Reading a minibinder interface on an archaeal dehydratase

A tryptophan on one of the target's helices was the landmark of this site, a broad aromatic side chain among glutamates, a histidine and the start of the chain. The target was a putative pterin-4-alpha-carbinolamine dehydratase from a Nitrososphaerota archaeon, and the binder was a helical protein of 68 residues. All structures and binding outcomes here were computed, and none was measured.

Target sequence: MSVVKLLTKAKIESELKELDGWKLDRDFITKTFEFKTFMAGIRFVNDVAQIAEEEEHHPDIHIRYTTIRLSIQTHSEGGVTEWDIGLARRIENFLHQNPVTMR

Starting binder sequence: MSLKAKWLVKIRRAVEALDKFKFLSLSRKLQNQLNRETDPEKKKVLEEVVEIMIEAADELEERRRAAQ

Co-folded model of the target and the binder:
């Protein structure tokens, strides 16, 4: 029994219009972030990790030097739900509130 | 306060505040608690709360729309 359901592709695309740089990639929403330094990227990863723990929802995090890619889905549902959109929004809100320290 | 009552207070508060972020956060935590619960009686109670929360999601959406 689940409190959320898979979103349709149309609904996901509509939500992503407000989330600059986030895209639907198969059954994940994903965004790539570029950082000036390796340590700035690691600080971002730690901030994302803190958000994920608070929300009890966690992205896949891929670290390639100063490039960080986040991919989010609800694994128990096998795709994208409102929880995934919500996590992406939470991360973007954090970045808007902390733009210089994350770059 | 009972397990069910504690959850219902939180859900009602989020709906009355029209707080979609808090509501989604609660829904995720409720699902996680249900998934890890091993006591059959507590699991049954949490399943009842899930059903109430699904209905509350519709109410929240309707009330947010009406407030626009």
């Amino acid at each position: 029994m689940s409190v959320v359901k898979l979103l349709t592709k149309a609904k996901i695309e509509s939500e992503l219009k407000e989330l600059d740089g986030w895209k639907l990639d198969r059954d994940f929403i994903t965004k790539t972030f570029e950082f000036k330094t390796f340590m700035a990227g690691i600080r971002f990863v730690n901030d994302v990790a803190q958000i994920a723990e608070e929300e009890e929802h966690h992205p896949d995090i891929h670290i390639r030097y100063t490039t960080i890619r986040l991919s989010i889905q609800t694994h128990s549902e096998g795709g994208v739900t409102e929880w995934d959109i919500g996590l992406a929004r939470r991360i973007e809100n954090f970045l808007h509130q902390n733009p210089v320290t994350m770059r | 306060m009972s397990l069910k009552a504690k959850w219902l207070v939180k859900i009602r508060r989020a709906v009355e505040a029209l707080d979609k972020f808090k509501f989604l956060s609660l829904s995720r935590k409720l699902q996680n608690q249900l998934n890890r619960e091993t006591d059959p009686e507590k699991k049954k109670v949490l399943e009842e709360v899930v059903e109430i929360m699904i209905e509350a999601a519709d109410e929240l959406e309707e009330r947010r729309r009406a407030a626009q």

That tryptophan was the target's Trp83. From the binder's second helix, Ser27 hydrogen-bonded to it, while Arg28 and Gln31 rested against it. Toward one end of that helix, Lys20 and Leu24 met the target's Glu82, and Phe21 met its Arg89. Toward the other, Lys29 and Asn32 reached the target's Glu54 to Glu56 stretch. The binder's third helix covered the target's Met1 and Val3. Each round mutated the parent sequence, meaning the best design so far, and was compared with it. Mutated residues always belonged to the binder.

Round 1 changed Leu24 to Lys. Basically, this pushed predicted binding far downward. The leucine had lain against the target's Glu82, and the variant could not be placed reliably. Lysine might seem a natural partner for glutamate, but this spot probably needed nonpolar packing more than a charge. The parent sequence stayed.

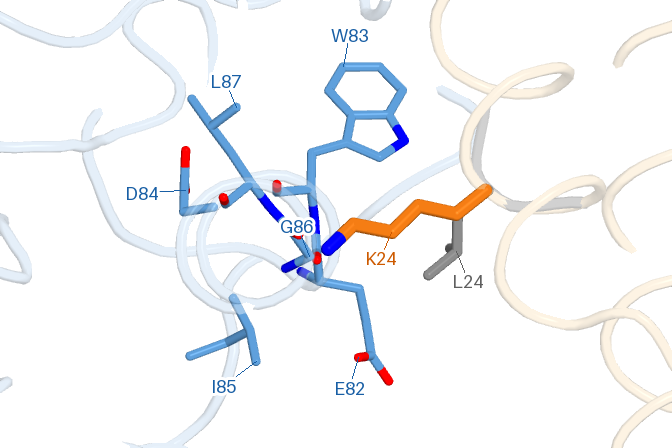
Leu24 to Lys, overlaid on the earlier pose near target Glu82 and Trp83, with the old side chain gray, the new one orange and target residues blue. Each close-up shows one of several predicted models, with close polar atoms joined by dashes; only those that persist from model to model count as bonds in the text.

Round 2 combined Ser27 to Lys, Gln31 to Thr, Arg36 to Ala and Ile54 to Met. In the model, these rendered the binder far less sticky toward the target, and they were dropped. No dependable pose emerged. Ser27's hydrogen bond to Trp83 and Gln31's bonds to the backbone of the target's Met1 and Val3 were both at stake, but no single mutation could be blamed.

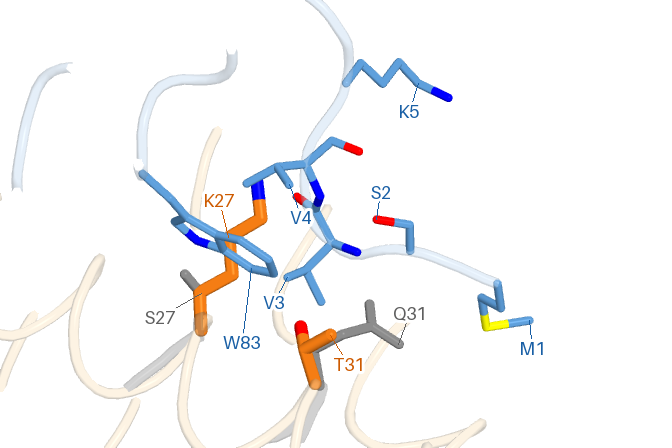
Gln31 to Thr and Ser27 to Lys, overlaid on the earlier pose near target Met1, Val3 and Trp83.

In round 3, the Asn32 to His variant showed essentially unchanged predicted binding. Asparagine had hydrogen-bonded to the side chain and backbone of the target's Glu56, whereas histidine simply leaned on it. New packing elsewhere against Met1 and Val3 may have compensated. The parent sequence kept Asn32.

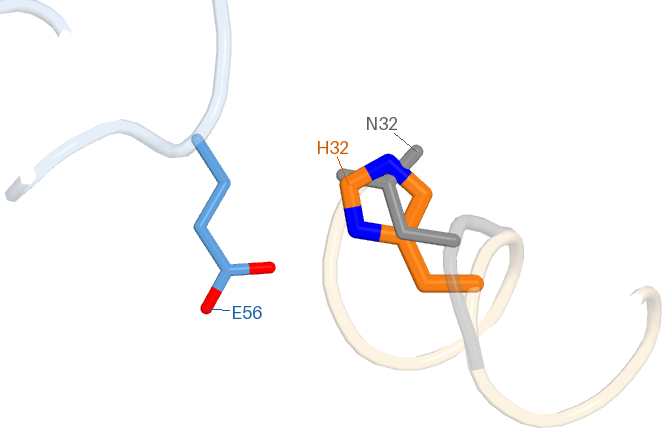
Asn32 to His beside target Glu56.

Round 4 made Ser27 to Ile, Arg28 to Asn, Leu30 to Tyr and Glu47 to Phe. Together they drove predicted binding sharply down and were discarded. The pose became uncertain. Positions 30 and 47 had made little contact, so suspicion fell on the two residues facing the target's Trp83, though this round could not separate them.

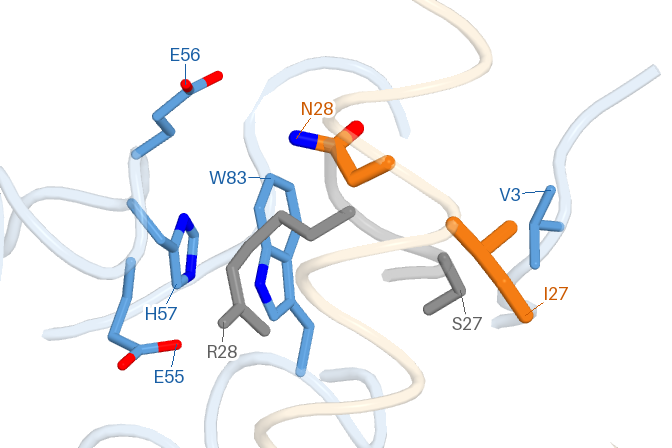
Arg28 to Asn and Ser27 to Ile near target Val3, Glu55, His57 and Trp83.

Round 5 brought Ser25 to Gly, Arg28 to Leu, Arg36 to Ser and Glu51 to Gln. The modelled binder became much less sticky, so the parent sequence stood. Again there was no trustworthy pose. Leucine could not reproduce Arg28's salt bridge to the target's Glu55, and glycine tends to loosen a helix, but these were only candidate causes.

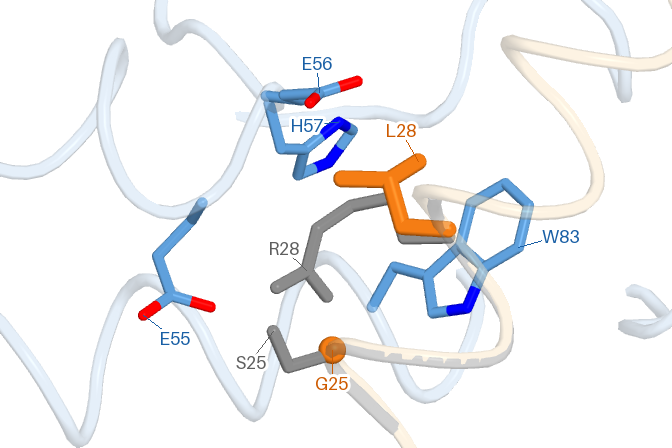
Arg28 to Leu and Ser25 to Gly, overlaid on the earlier pose near target Glu55, His57 and Trp83.

In round 6, a variant with Lys20 to Met, Leu24 to Lys, Ser27 to Thr and Leu30 to Met showed greatly reduced predicted binding and was set aside. Its placement was unresolved. It gave up the charge that had paired with the target's Glu82, but it also carried Lys24, which had been damaging alone, so little could be learned about the other mutations.

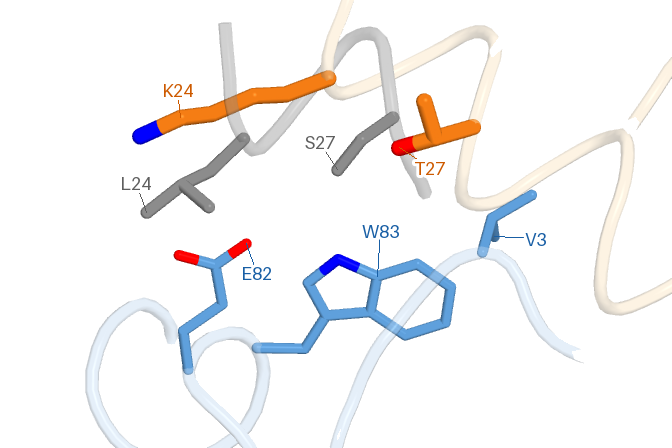
Ser27 to Thr and Leu24 to Lys near target Val3, Glu82 and Trp83.

Round 7 changed Phe21 to Trp, which pushed predicted binding upward. Phenylalanine had lain against the target's Arg89, and the larger indole also covered Gly86. Because glycine has no side chain, it leaves room on a helix surface that a broad ring can plausibly fill. Nearby, the binder's Leu24 gained contact with Trp83, while Arg28 left Glu55 for the backbone of Glu56. Trp21 entered the parent sequence.

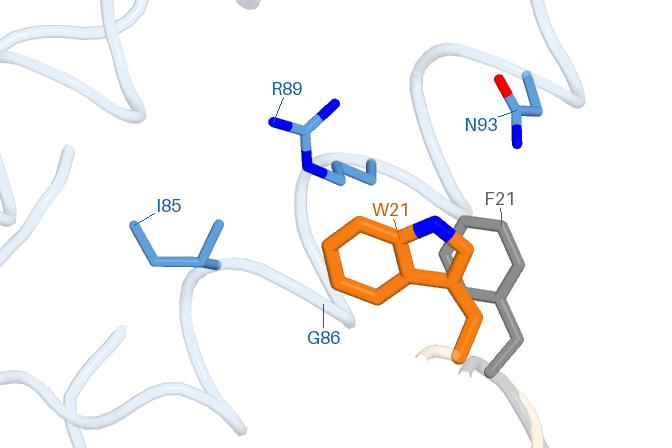
Phe21 to Trp beside target Ile85, Gly86 and Arg89.

Round 8 tried Arg28 to Leu alone, leaving the modelled binder no more or less sticky. Leucine lost the hydrogen bond to the target's Glu56 backbone but still lay against His57 and Trp83. With Trp21 present, this position apparently needed hydrocarbon contact with those rings more than a positive charge. Arg28 was retained.

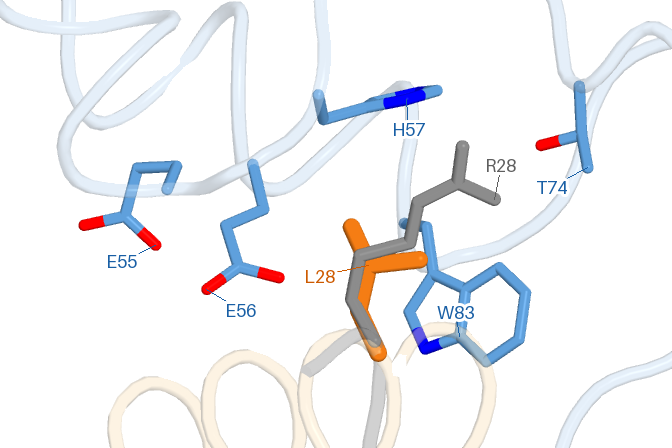
Arg28 to Leu near target Glu56, His57 and Trp83.

In round 9, the Leu24 to Ile variant showed improved predicted binding. Both side chains touched the target's Glu82 and Trp83, so their contacts did not explain the gain. Isoleucine branches closer to the backbone and may have seated the helix differently, since the binder's Trp21 now also reached the target's Glu15. Ile24 was carried forward.

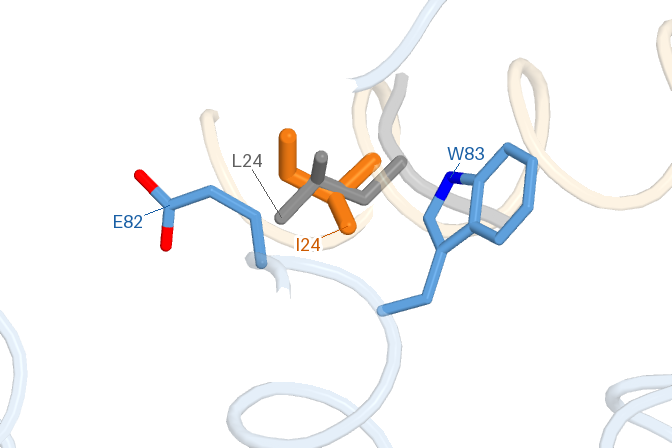
Leu24 to Ile against target Glu82 and Trp83.

Round 10 changed Ser27 to Ile, sending predicted binding steeply downward. Isoleucine still touched the target's Val3 but could not make serine's hydrogen bond to Trp83. The binder's Gln31, Val50 and Glu51 also lost contacts with Met1 or Val3, suggesting that the added bulk had disturbed the fit. Serine stayed.

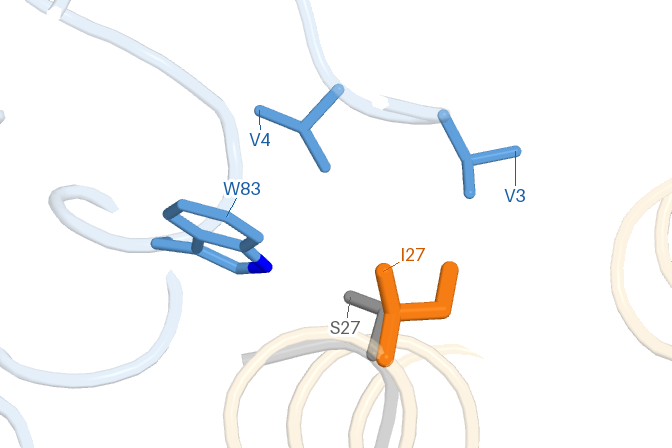
Ser27 to Ile near target Val3 and Trp83.

In round 11, Trp21 to Tyr rendered the modelled binder far less sticky and was rejected. Tryptophan had spanned the target's Glu15, Ile85, Gly86 and Arg89. Tyrosine held only Arg89, albeit with a new hydrogen bond, and the binder's Lys20 lost its salt bridge to Glu82. Broad coverage seemed to matter more than an extra polar contact.

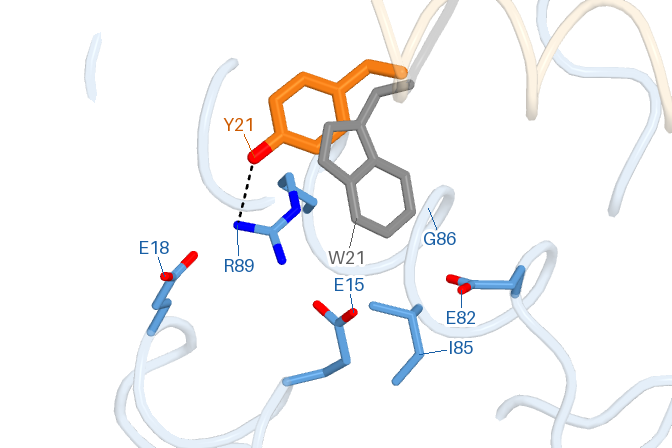
Trp21 to Tyr near target Glu15, Ile85, Gly86 and Arg89.

In round 12, a variant with Lys20 to Arg, Trp21 to Glu, Leu30 to Phe and Gln31 to Arg showed much weaker predicted binding and was not kept. Arg20 preserved the lysine's salt bridges, and Phe30 settled against the target's Val3. Glu21 paired with Arg89, while Arg31 traded its backbone bonds for links to the target's Ser2, Ser76 and Glu77. The loss of tryptophan's wide footprint was a likely cause, though not an isolated one.

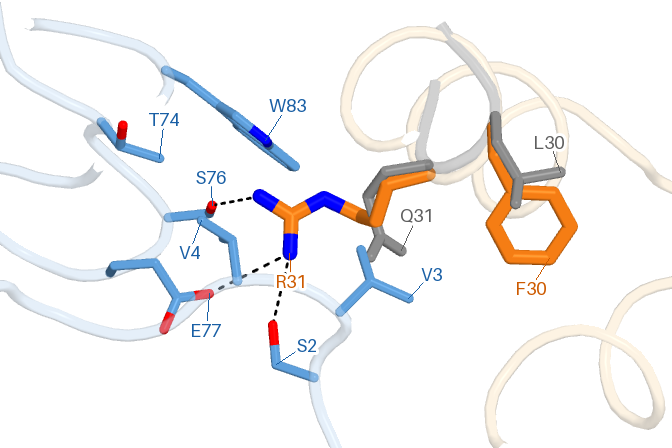
Gln31 to Arg and Leu30 to Phe near target Ser2, Val3, Ser76, Glu77 and Trp83.

Round 13 changed Glu51 to Ala in the third helix. Basically, this moved predicted binding nowhere. Glutamate had rested on the target's Met1 and alanine only grazed it, so that contact appeared dispensable. The parent sequence kept Glu51.

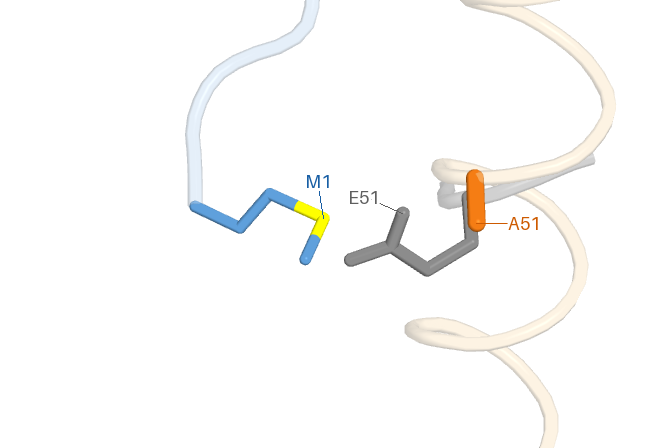
Glu51 to Ala beside target Met1.

In round 14, Ser27 to Leu made the modelled binder much less sticky. Like isoleucine, leucine touched the target's Val3 and forfeited the hydrogen bond to Trp83. Two differently shaped hydrophobic residues had now fared alike, pointing to a need for serine's hydroxyl, its small size, or both. Ser27 remained.

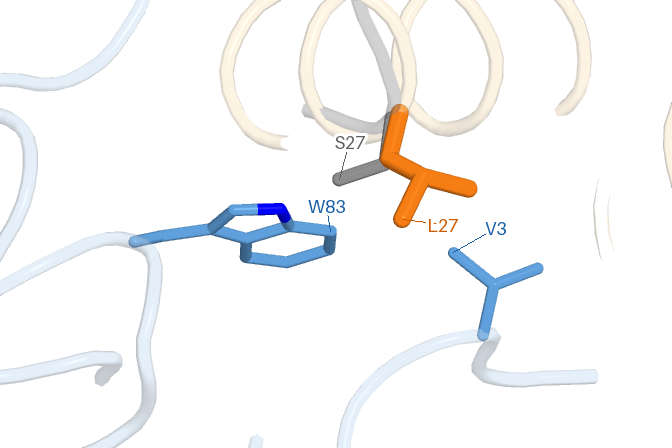
Ser27 to Leu near target Val3 and Trp83.

In round 15, the Ser25 to Arg variant showed reduced predicted binding. Serine had by then been hydrogen-bonding to the target's Glu55, and arginine replaced this with packing and a salt bridge. However, the binder's Lys29 stopped lying against Glu55 and Glu56, pairing with Glu56 by charge instead. Exposed salt bridges may have been poor compensation for a close fit. Serine was kept.

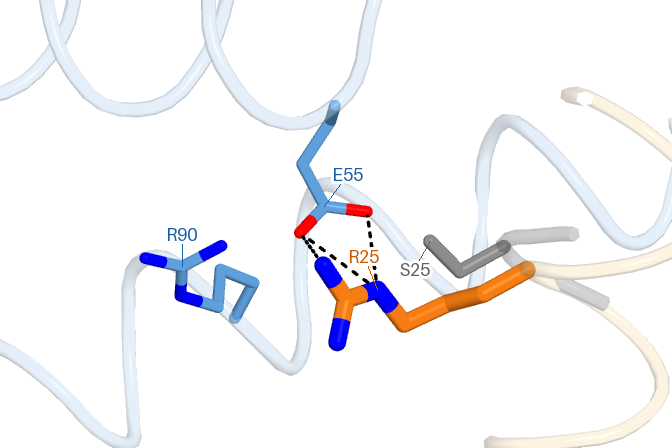
Ser25 to Arg near target Glu55 and Arg90.

Round 16 combined Glu16 to Asp, Leu30 to Tyr, Asn35 to Asp and Glu47 to Val. Together they pushed predicted binding upward, and all joined the parent sequence. Neither aspartate made steady contact. Tyr30 lay against the target's Val3, which leucine had only brushed, Val47 reached Met1, and the binder's Met53 also met Val3. Ser27 and Glu51 lost their packing there. Better cover of these hydrophobic residues was a reasonable explanation, but the credit belonged to the set.

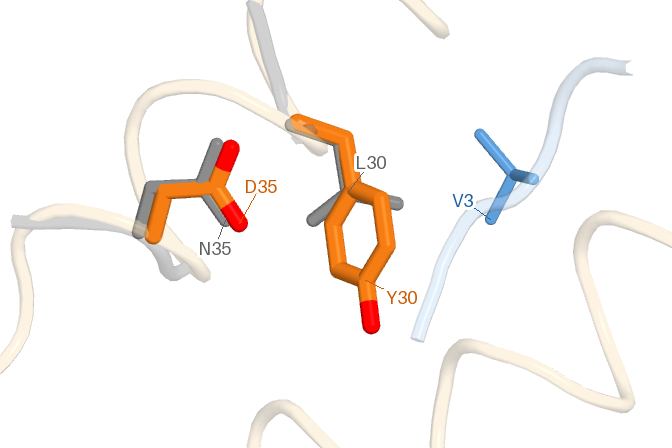
Leu30 to Tyr and Asn35 to Asp, with target Val3.

Round 17 made Val9 to Ile, Lys20 to Glu, Lys29 to Arg and Ala66 to Glu. These left the modelled binder far less sticky and were dropped. Positions 9 and 66 stayed out of contact. Lys20 had formed salt bridges with the target's Glu15 and Glu82, whereas Glu20 put like charges together at Glu82. Arg29 lost lysine's bond to the Glu54 backbone and scarcely reached Glu56. Either change could have hurt.

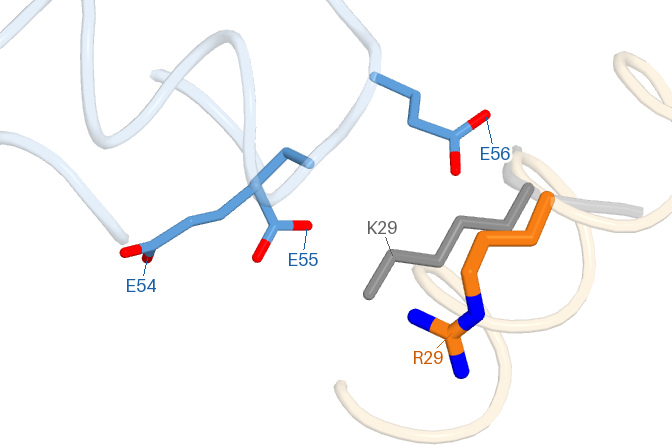
Lys29 to Arg near target Glu54, Glu55 and Glu56.

In round 18, the Lys29 to Pro variant showed reduced predicted binding. Proline still touched the target's Glu56 but lost Glu54 and Glu55. Lacking a backbone amide hydrogen, it may also have distorted the helix, as the binder's Arg28, Tyr30 and Asn32 all lost contacts despite gains further back along it. Lys29 stayed.

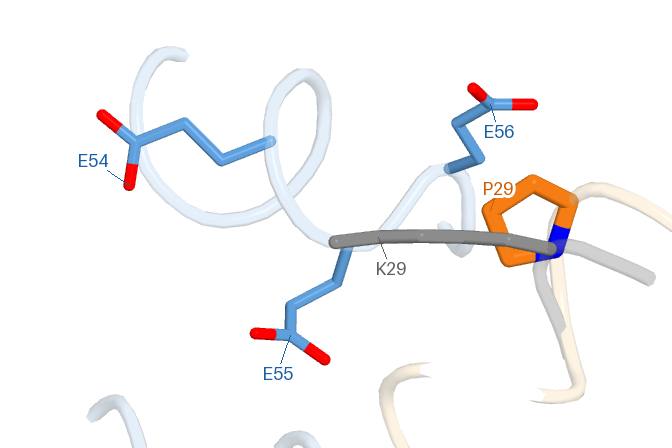
Lys29 to Pro near target Glu54, Glu55 and Glu56.

The best design was therefore the one from round 16, carrying Asp16, Trp21, Ile24, Tyr30, Asp35 and Val47. It had a confidently modelled interface and was predicted to bind far better than the starting design.

Final binder sequence: MSLKAKWLVKIRRAVDALDKWKFISLSRKYQNQLDRETDPEKKKVLVEVVEIMIEAADELEERRRAAQ

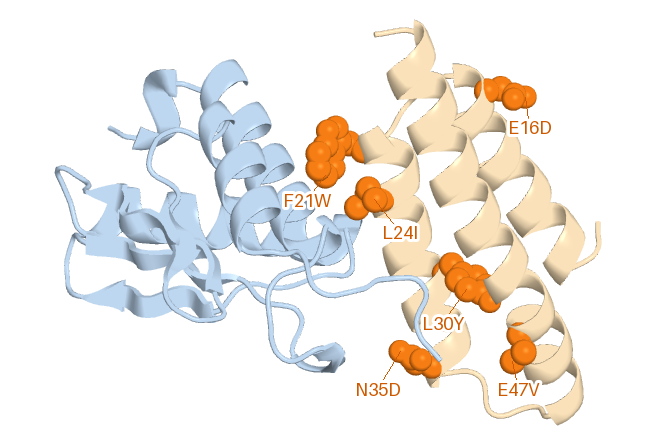
The whole final complex, with the target pale blue, the binder pale orange and side chains that differ from the start as orange spheres.

For this target, the predictions favored a binder whose second helix fitted closely around Trp83. They favored tryptophan at binder position 21 to cover the target's Gly86 and Arg89, isoleucine at 24 against Glu82 and Trp83, and serine at 27 to hydrogen-bond to Trp83. Position 28 accepted arginine or leucine against His57 and Trp83, while 32 and 51 tolerated the single substitutions tried. Ser25 and Lys29 suited the acidic Glu54 to Glu56 stretch. With less direct evidence, the predictions also favored a positive charge at 20, glutamine at 31, and Tyr30 and Val47 over the target's Val3 and Met1.

They disfavored tyrosine at 21, lysine at 24, arginine at 25, bulky hydrophobic residues at 27 and proline at 29. Although the site was rich in glutamates, adding positive charge did not improve predicted binding in any round that tried it. The modelled gains went with better nonpolar packing around a preserved hydrogen bond to Trp83.